# Substitutions in a minibinder against ribonuclease P protein

The target is the ribonuclease P protein component from Elusimicrobiota.

Target sequence: MPSYGLPRSSRLHLKKDFQQVIHGGAKLQYNGVILWWRSGPENTRPARFAVVVSRKLGPAVVRNRAKRLLREAFRLNRKNIKEGTDLVFSPRESEKITHVHAAQEALKTLCGKAALLKHSSENKS

Starting binder sequence: MTKKEKKLLKRIKKLLKKSRKALAEYGPSEEIEEIYMNALESAEDLEKAGGGEDAEEELEDVIFTLLFFLVKIEEAKKKQ

Co-folded model of the target and the binder:
Amino acid sequence: MPSYGLPRSSRLHLKKDFQQVIHGGAKLQYNGVILWWRSGPENTRPARFAVVVSRKLGPAVVRNRAKRLLREAFRLNRKNIKEGTDLVFSPRESEKITHVHAAQEALKTLCGKAALLKHSSENKS
Amino acid sequence: MTKKEKKLLKRIKKLLKKSRKALAEYGPSEEIEEIYMNALESAEDLEKAGGGEDAEEELEDVIFTLLFFLVKIEEAKKKQ
């Protein structure tokens, strides 16, 4: 069963949430994916995310696939992301994210570099 | 289309109208305009398809894209 709706609590859905991520958040880039993030008080709520794409990524089929892969990567890894975190992903190179495993590697690497993982070898180093 | 998908699409159409007005008032940057255009094209494609596998999640992504766009354009206004 590849996809079903993530809980509403796992998604950014208020305009002010996007304001806080964009204005106060930091930005990283890895393997053709940009991450904006904001940390909040830990242990307050599960991590939330959104995926934003530009028409420059490619045709609609390519854009939709990239979004689905990143959505699934988040679903598979959400419990390992620090609580209180808001994440916005933007894939910029469709050829880099071709399967769920590639999306997971990009997500884990970005979150690790941002120190957003509860359990990460990068975070422990 | 399911009833939930139709409600999401109705909300998207309202957000698109607000977004187009905002884009016209502030003038587009290339980056901001391309985010709006992705949301517009996605909404049109999803409506034309009439639903389908993952349609609910894709409709929600369009909403999030439009909310992101509205924040970016308001941010640009404040820096003027």
């Amino acid at each position: 069963m590849p996809s079903y709706g993530l809980p509403r609590s796992s998604r950014l859905h208020l305009k002010k949430d996007f304001q806080q991520v964009i204005h106060g958040g930091a930005k990283l880039q890895y393997n053709g994916v940009i991450l904006w993030w904001r940390s909040g008080p830990e242990n307050t709520r599960p991590a939330r995310f959104a995926v934003v794409v530009s028409r420059k990524l490619g045709p609609a089929v390519v854009r939709n696939r990239a979004k689905r892969l990143l959505r699934e990567a988040f679903r598979l890894n959400r419990k390992n992301i620090k609580e209180g975190t808001d994440l916005v992903f933007s894939p910029r190179e469709s050829e880099k994210i071709t399967h769920v495993h590639a999306a997971q590697e990009a997500l884990k690497t970005l979150c690790g570099k941002a120190a957003l993982l509860k359990h990460s070898s990068e975070n422990k180093s | 289309m399911t009833k939930k998908e139709k409600k999401l699409l109705k909300r998207i159409k309202k957000l698109l109208k607000k977004s187009r007005k905002a884009l016209a008032e502030y003038g587009p940057s290339e980056e901001i305009e391309e985010i709006y255009m992705n949301a517009l094209e996605s909404a049109e494609d999803l409506e034309k398809a009439g639903g389908g596998e993952d349609a609910e999640e894709e409709l929600e992504d369009v909403i999030f894209t439009l909310l992101f766009f509205l924040v970016k354009i308001e941010e640009a206004k404040k820096k003027q």

Every structure and binding outcome described here is a computational prediction, not a measurement.

1. With the starting binder as the reference, what does E57V/E58Y in helix 3 do? Prediction: The ranking is essentially unchanged, and the reference is kept. Binder Glu57 and Glu58 give up salt bridges to target Arg71 and Arg68, respectively. In exchange, Val57 rests against target Tyr4, while Tyr58 meets target Asn64 and hydrogen-bonds to Arg68. The new contacts may roughly repay the lost charge pairs.

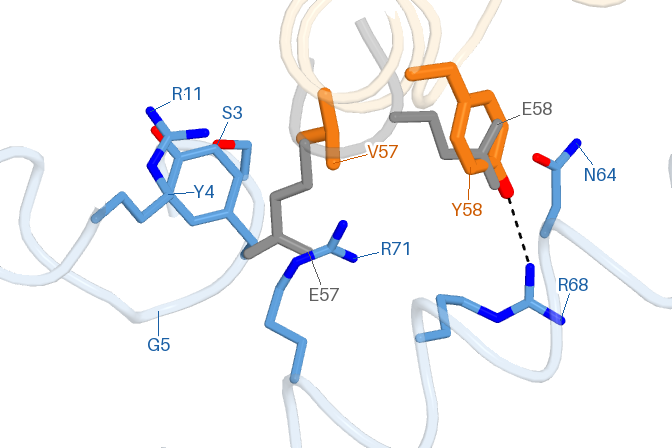
E57V/E58Y near target Tyr4, Asn64, Arg68 and Arg71, with old side chains gray, new ones orange and target residues blue. Only one of the repeated predictions is pictured each time, with dashes for its possible hydrogen bonds; the text counts only contacts that most of the models share.

2. How does E41Q/E57S, spanning helices 2 and 3, compare with the reference? Prediction: It ranks worse. In the reference, binder Glu41 pairs with target Arg55 and Arg63, and binder Glu57 with target Arg71. The mutant cannot be placed reliably, so its contacts are unknown. Removing acids that face a basic surface is a plausible cost, but the two substitutions cannot be judged separately.

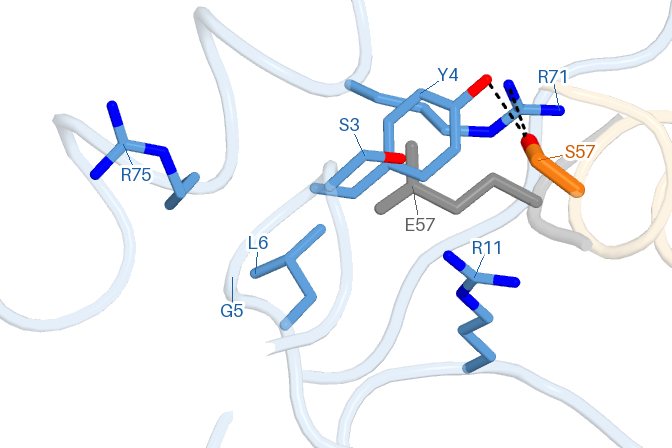
E57S with target Tyr4, Arg11, Arg71 and Arg75.

3. What follows from L67Y/V71A in helix 3? Prediction: The modelled interaction gets much stronger, and this mutant becomes the reference. Binder Leu67 contacts only target Phe18, whereas Tyr67 also reaches Leu14 and Lys15. Binder Ala71 loses valine's contacts with target Lys15 and Phe18, keeps Gln19 and Ile22, and adds a backbone hydrogen bond to His23. Binder Glu74 and Glu75 now lie against target His23 and Ile22, respectively. A broad ring one turn from a small side chain may seat the helix more snugly, though neither substitution can be credited alone.

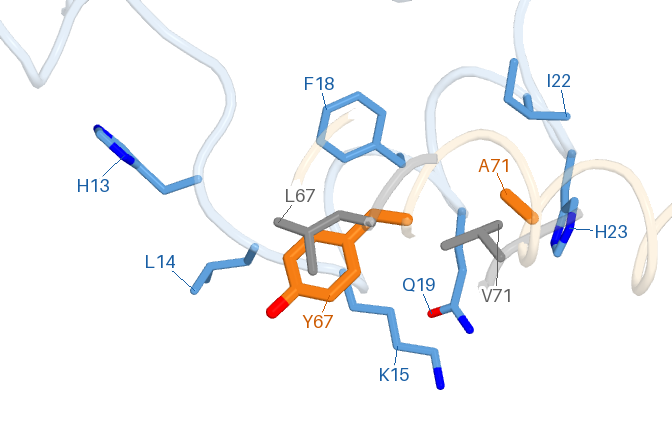
L67Y/V71A with target Leu14, Lys15, Phe18, Gln19, Ile22 and His23.

4. Where does E56Q/Y67D in helix 3 rank? Prediction: Far worse than the reference. Binder position 56 has no lasting target partner with either side chain. Binder Asp67 retains target Phe18 but loses Leu14 and Lys15. Contacts from binder Ala71 and Glu74 to target His23 also vanish, as does that from binder Ile35 to target Ser54. A short acid probably replaces an aromatic ring poorly, but E56Q may contribute too.

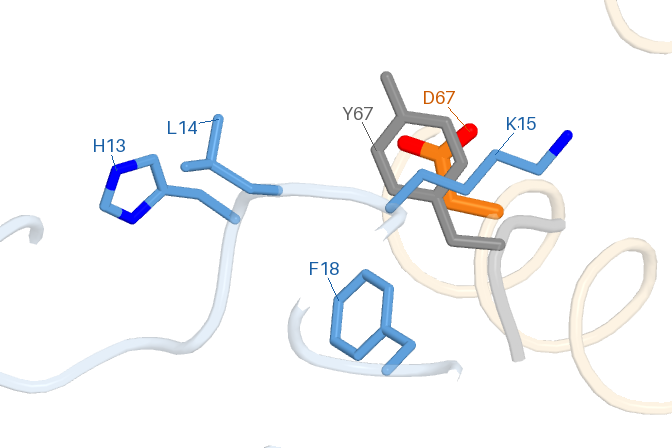
Y67D with target His13, Leu14, Lys15 and Phe18.

5. What is the effect of E60I in helix 3? Prediction: The modelled interaction becomes much weaker. Binder Glu60 forms salt bridges with target Arg8 and Arg11, while isoleucine finds no consistent partner. The binder shifts, bringing its Phe64 against target Phe49 and Ala50 and breaking the backbone hydrogen bond between binder Glu34 and target Arg55. The acid at position 60 seems to help hold the whole binder in register.

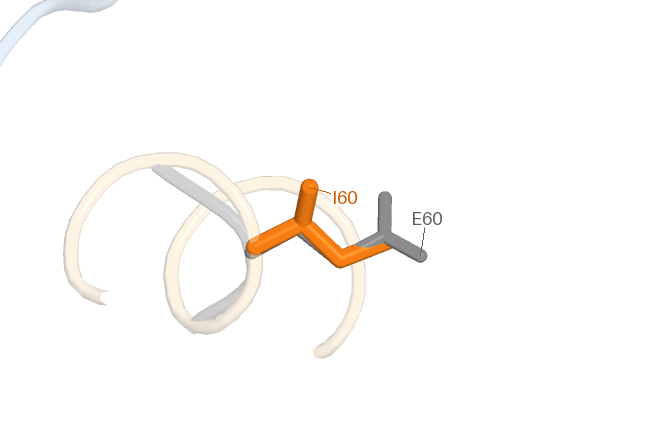
E60I, with the reference overlaid on the mutant's pose and no target residue near enough to show.

6. How does T65V in helix 3 fare? Prediction: This mutant ranks far worse. Binder Thr65 only grazes target Val52. Val65 brushes target Ala50, Val52 and Val88, with the binder in a different orientation. Exchanging a hydroxyl for a methyl might seem to suit such nonpolar neighbors, and these faint contacts do not explain the large drop.

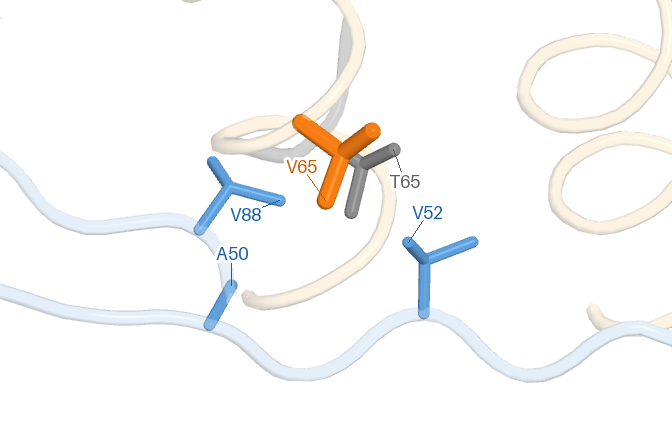
T65V with target Ala50, Val52 and Val88, the reference overlaid on the mutant's pose.

7. What happens with F68L in helix 3? Prediction: The modelled interaction weakens sharply. Binder Phe68 occupies a hydrophobic patch formed by target Phe18, Ile22, Trp36, Val52 and Val88. No dependable arrangement emerges for the mutant. Leucine is also nonpolar, but it is smaller and lacks a flat ring, so it probably cannot span the same patch.

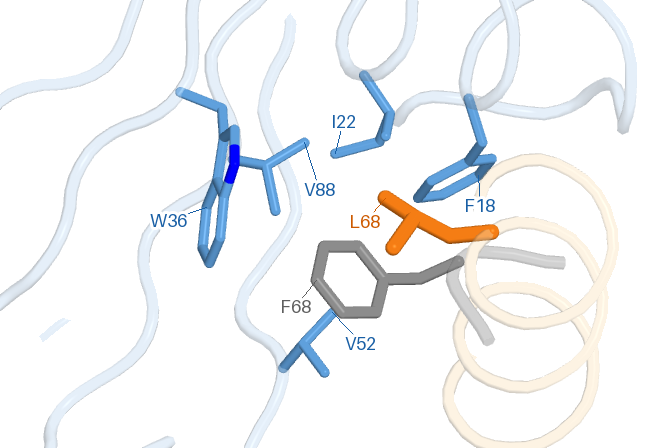
F68L placed on the reference pose, with target Phe18, Ile22, Trp36, Val52 and Val88.

8. Does E56Q alone, in helix 3, alter the ranking? Prediction: Yes, it ranks far worse. Binder Glu56 has no persistent contact with the target, yet the mutant's placement becomes uncertain. The contacts offer no explanation. The result does show that the decline of mutant 4 cannot simply be assigned to Y67D.

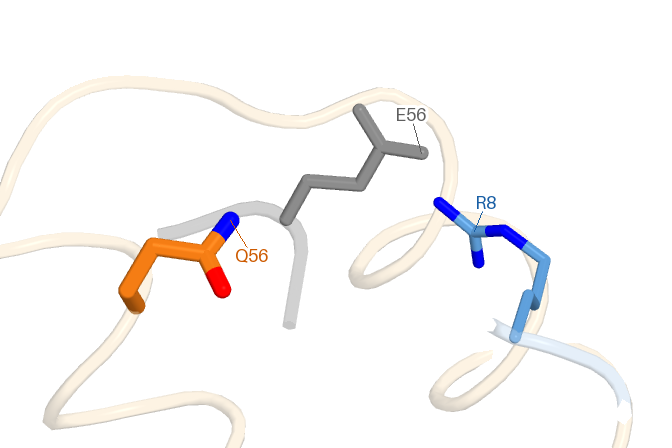
E56Q placed on the reference pose, with target Arg8.

9. What does E34T/Y67D, in helices 2 and 3, do? Prediction: The modelled interaction is much weaker. Binder Glu34 lies against target Arg55 and Lys56, holding Arg55 through both a salt bridge and a hydrogen bond between backbones. Binder Tyr67 covers target Leu14, Lys15 and Phe18. The mutant docks differently, with neither new residue steadily engaging the target. Either loss could be responsible.

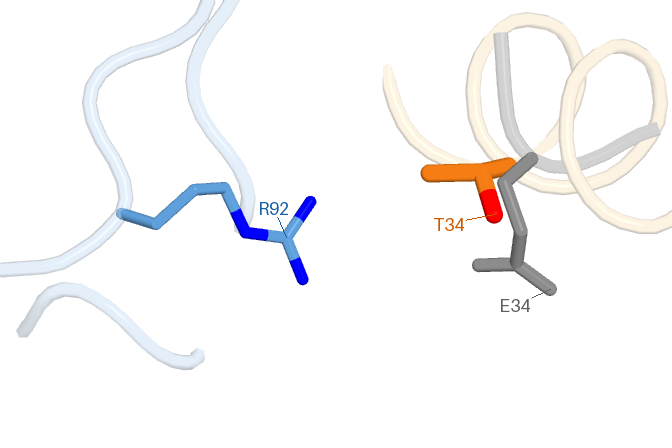
E34T with target Arg92, the reference overlaid on the mutant's pose.

10. How does F68I in helix 3 compare? Prediction: It ranks far worse than the reference. With no trustworthy placement, it is unclear whether binder Ile68 keeps any of phenylalanine's contacts around target Phe18, Trp36 and Val88. Taken with F68L, this suggests that the patch needs a particular size and shape as well as hydrophobicity.

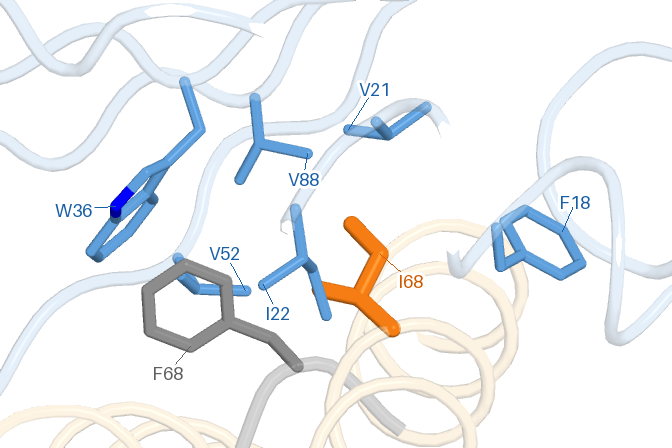
F68I with target Phe18, Val21, Ile22, Trp36, Val52 and Val88.

11. What comes of E31Q in helix 2? Prediction: The modelled interaction gets weaker. Binder Glu31 forms a salt bridge with target Arg92, whereas Gln31 meets target Lys27 in a different binding arrangement. Glutamine is nearly the same size as glutamate, so the missing charge is the likely cause.

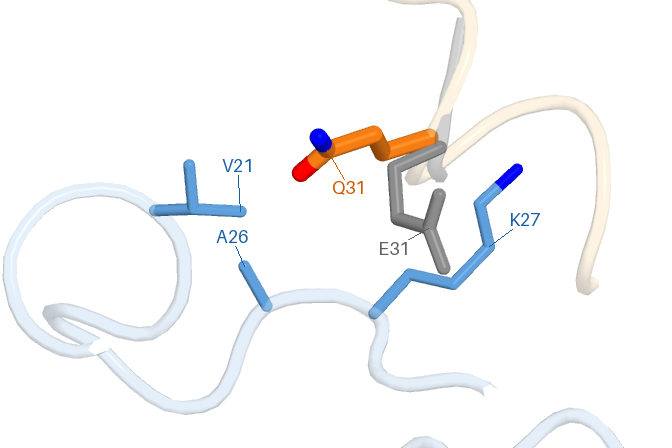
E31Q with target Val21, Ala26 and Lys27, the reference overlaid on the mutant's pose.

12. Where does E31D/Y67E, in helices 2 and 3, stand? Prediction: Its rank is far worse. Binder Asp31 stays acidic but pairs with target Lys27 in place of Arg92, and binder Glu67 holds none of tyrosine's contacts. As the binder slides, its Ala71 parts from target Ile22 and His23. The shorter reach at 31, the missing ring at 67, or both may be at work.

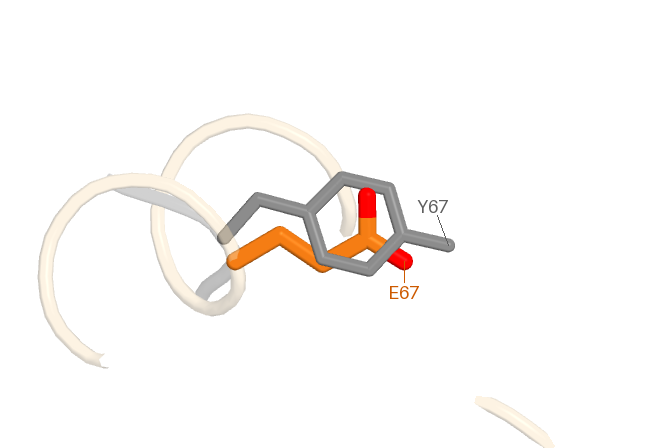
Y67E, with the reference overlaid on the mutant's pose and no target residue within drawing range.

13. What is the result of E34L/F68Y, in helices 2 and 3? Prediction: A much weaker modelled interaction. The mutant's position on the target is unresolved. Leucine cannot reproduce the salt bridge from binder Glu34 to target Arg55, and binder Tyr68 would bring a hydroxyl into the nonpolar patch around target Trp36 and Val52. Both are plausible penalties, and this mutant does not separate them.

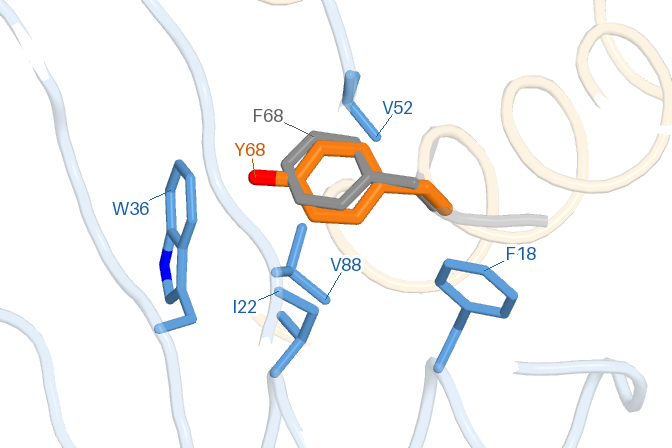
F68Y placed on the reference pose, with target Phe18, Ile22, Trp36, Val52 and Val88.

14. How does E31K/Y67W, in helices 2 and 3, fare? Prediction: The mutant ranks far worse. No reliable complex is obtained, leaving only the reference contacts as clues. Binder Lys31 would put a positive charge where glutamate pairs with target Arg92, and binder Trp67 may be too bulky for tyrosine's place against target Leu14, Lys15 and Phe18.

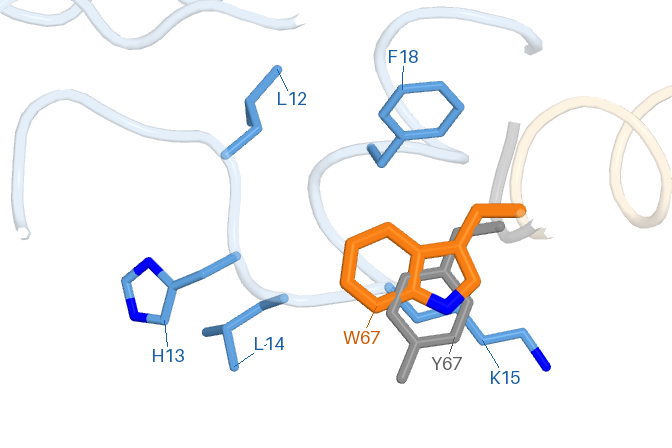
Y67W with target Leu12, His13, Leu14, Lys15 and Phe18.

15. What does D61S in helix 3 change? Prediction: The modelled interaction weakens greatly. Binder Asp61 bridges to target Lys67 and Arg71, whereas Ser61 only skims target Ala50, Val51 and Arg71. The binder moves, losing its Glu31 salt bridge to target Arg92 and its Glu34 backbone bond to target Arg55. As with E60I, removing an acid from helix 3 appears to unsettle helix 2 as well.

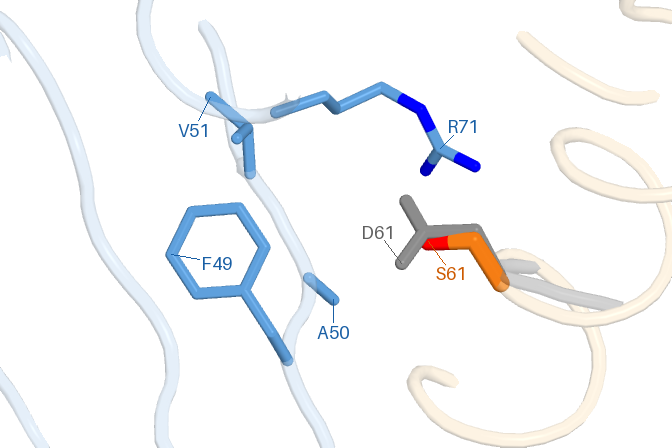
D61S with target Phe49, Ala50, Val51 and Arg71, the reference overlaid on the mutant's pose.

16. How does K18E/N38D, in helices 1 and 2, rank? Prediction: Worse than the reference. Binder Lys18 sits near the like-charged target Lys15, and Glu18 makes only glancing contact there. Binder Asn38 hydrogen-bonds to target Arg63 and the backbone of Val53. Asp38 forms salt bridges with target Arg63 and Lys67 but loses the backbone bond, while binder Asp61 loses its own bridge to target Lys67. The amide's ability to donate a hydrogen bond may matter more than added charge, although N38D is not tested alone.

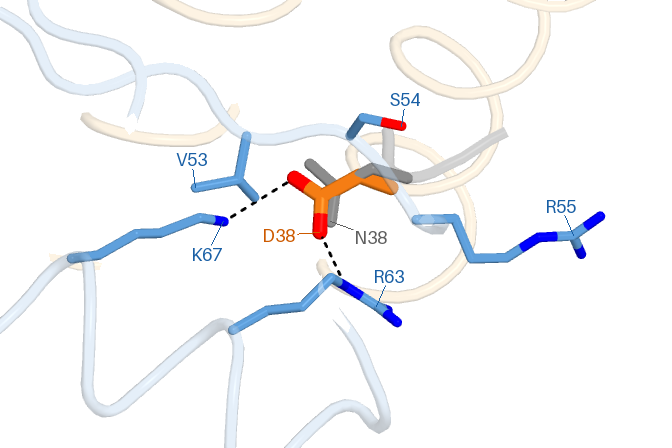
N38D with target Val53, Ser54, Arg55, Arg63 and Lys67.

17. What follows from E60R in helix 3? Prediction: The modelled interaction gets far weaker. The mutant has no dependable docking position, but binder Arg60 would presumably repel target Arg8 and Arg11, the partners of Glu60. Both this result and E60I fit a need for negative charge here.

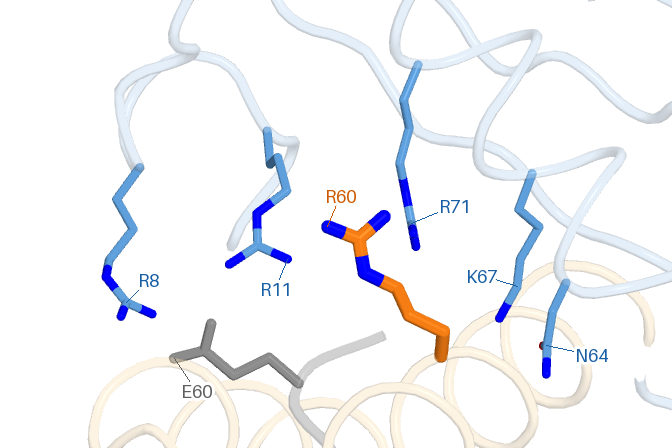
E60R placed on the reference pose, with target Arg8, Arg11, Lys67 and Arg71.

18. What happens with I35Y in helix 2? Prediction: It ranks better and becomes the reference. Binder Ile35 contacts only target Ser54, while Tyr35 lies along Val52, Val53 and Ser54 and hydrogen-bonds to target Ser90. Binder Asn38 trades its packing against target Val53 and Ser54 for Arg63 but keeps its hydrogen bonds, and binder Glu75 leaves target Ile22. The gain probably comes from a ring that covers more surface and carries its hydroxyl to a polar partner.

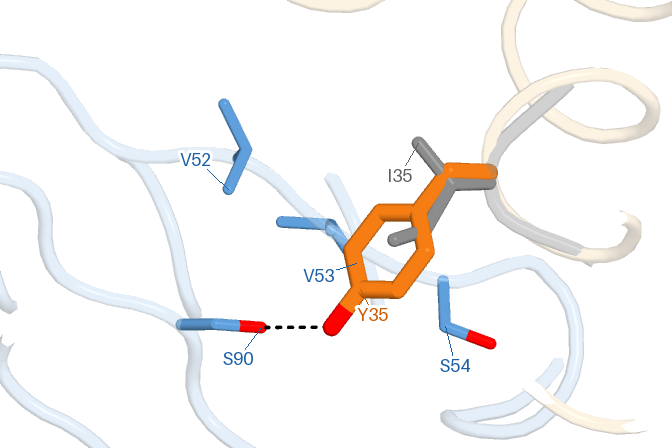
I35Y with target Val52, Val53, Ser54 and Ser90.

The best design overall is I35Y/L67Y/V71A, which ranks far better than the starting binder and has a confidently predicted interface.

Final binder sequence: MTKKEKKLLKRIKKLLKKSRKALAEYGPSEEIEEYYMNALESAEDLEKAGGGEDAEEELEDVIFTLYFFLAKIEEAKKKQ

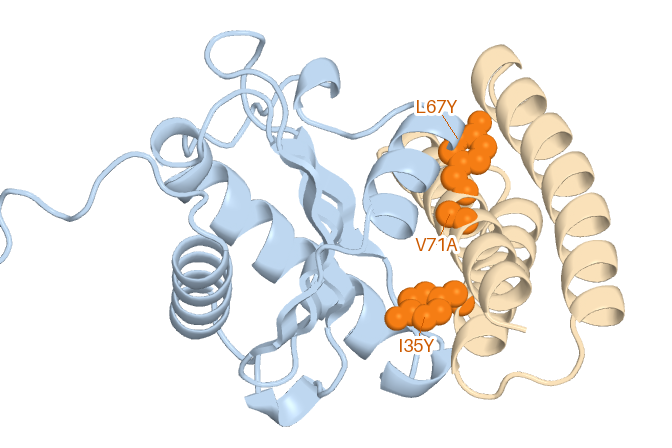
The whole final complex, with the target pale blue, the binder pale orange and the I35Y/L67Y/V71A side chains as orange spheres.

The predictions favor a binder that presents closely fitted aromatic side chains and well-placed acids on helices 2 and 3. On helix 3, they favor Phe68 in the hydrophobic patch around target Phe18, Ile22 and Trp36, together with the pairing of a broad Tyr67 and a small Ala71. On helix 2, they favor Tyr35 along target Val52 to Ser54, with binder Glu34 and Asn38 hydrogen-bonding to the target backbone. Binder Glu31, Glu60 and Asp61 supply negative charge opposite the target's arginines and lysine.

The predictions argue against removing those charges or replacing binder Phe68 with leucine or isoleucine. Acids or tryptophan at binder position 67 also look unfavorable, though they appear only alongside other substitutions. Binder Glu56 and Thr65 are best retained, since even conservative substitutions at these scarcely engaged positions greatly weaken the modelled interaction.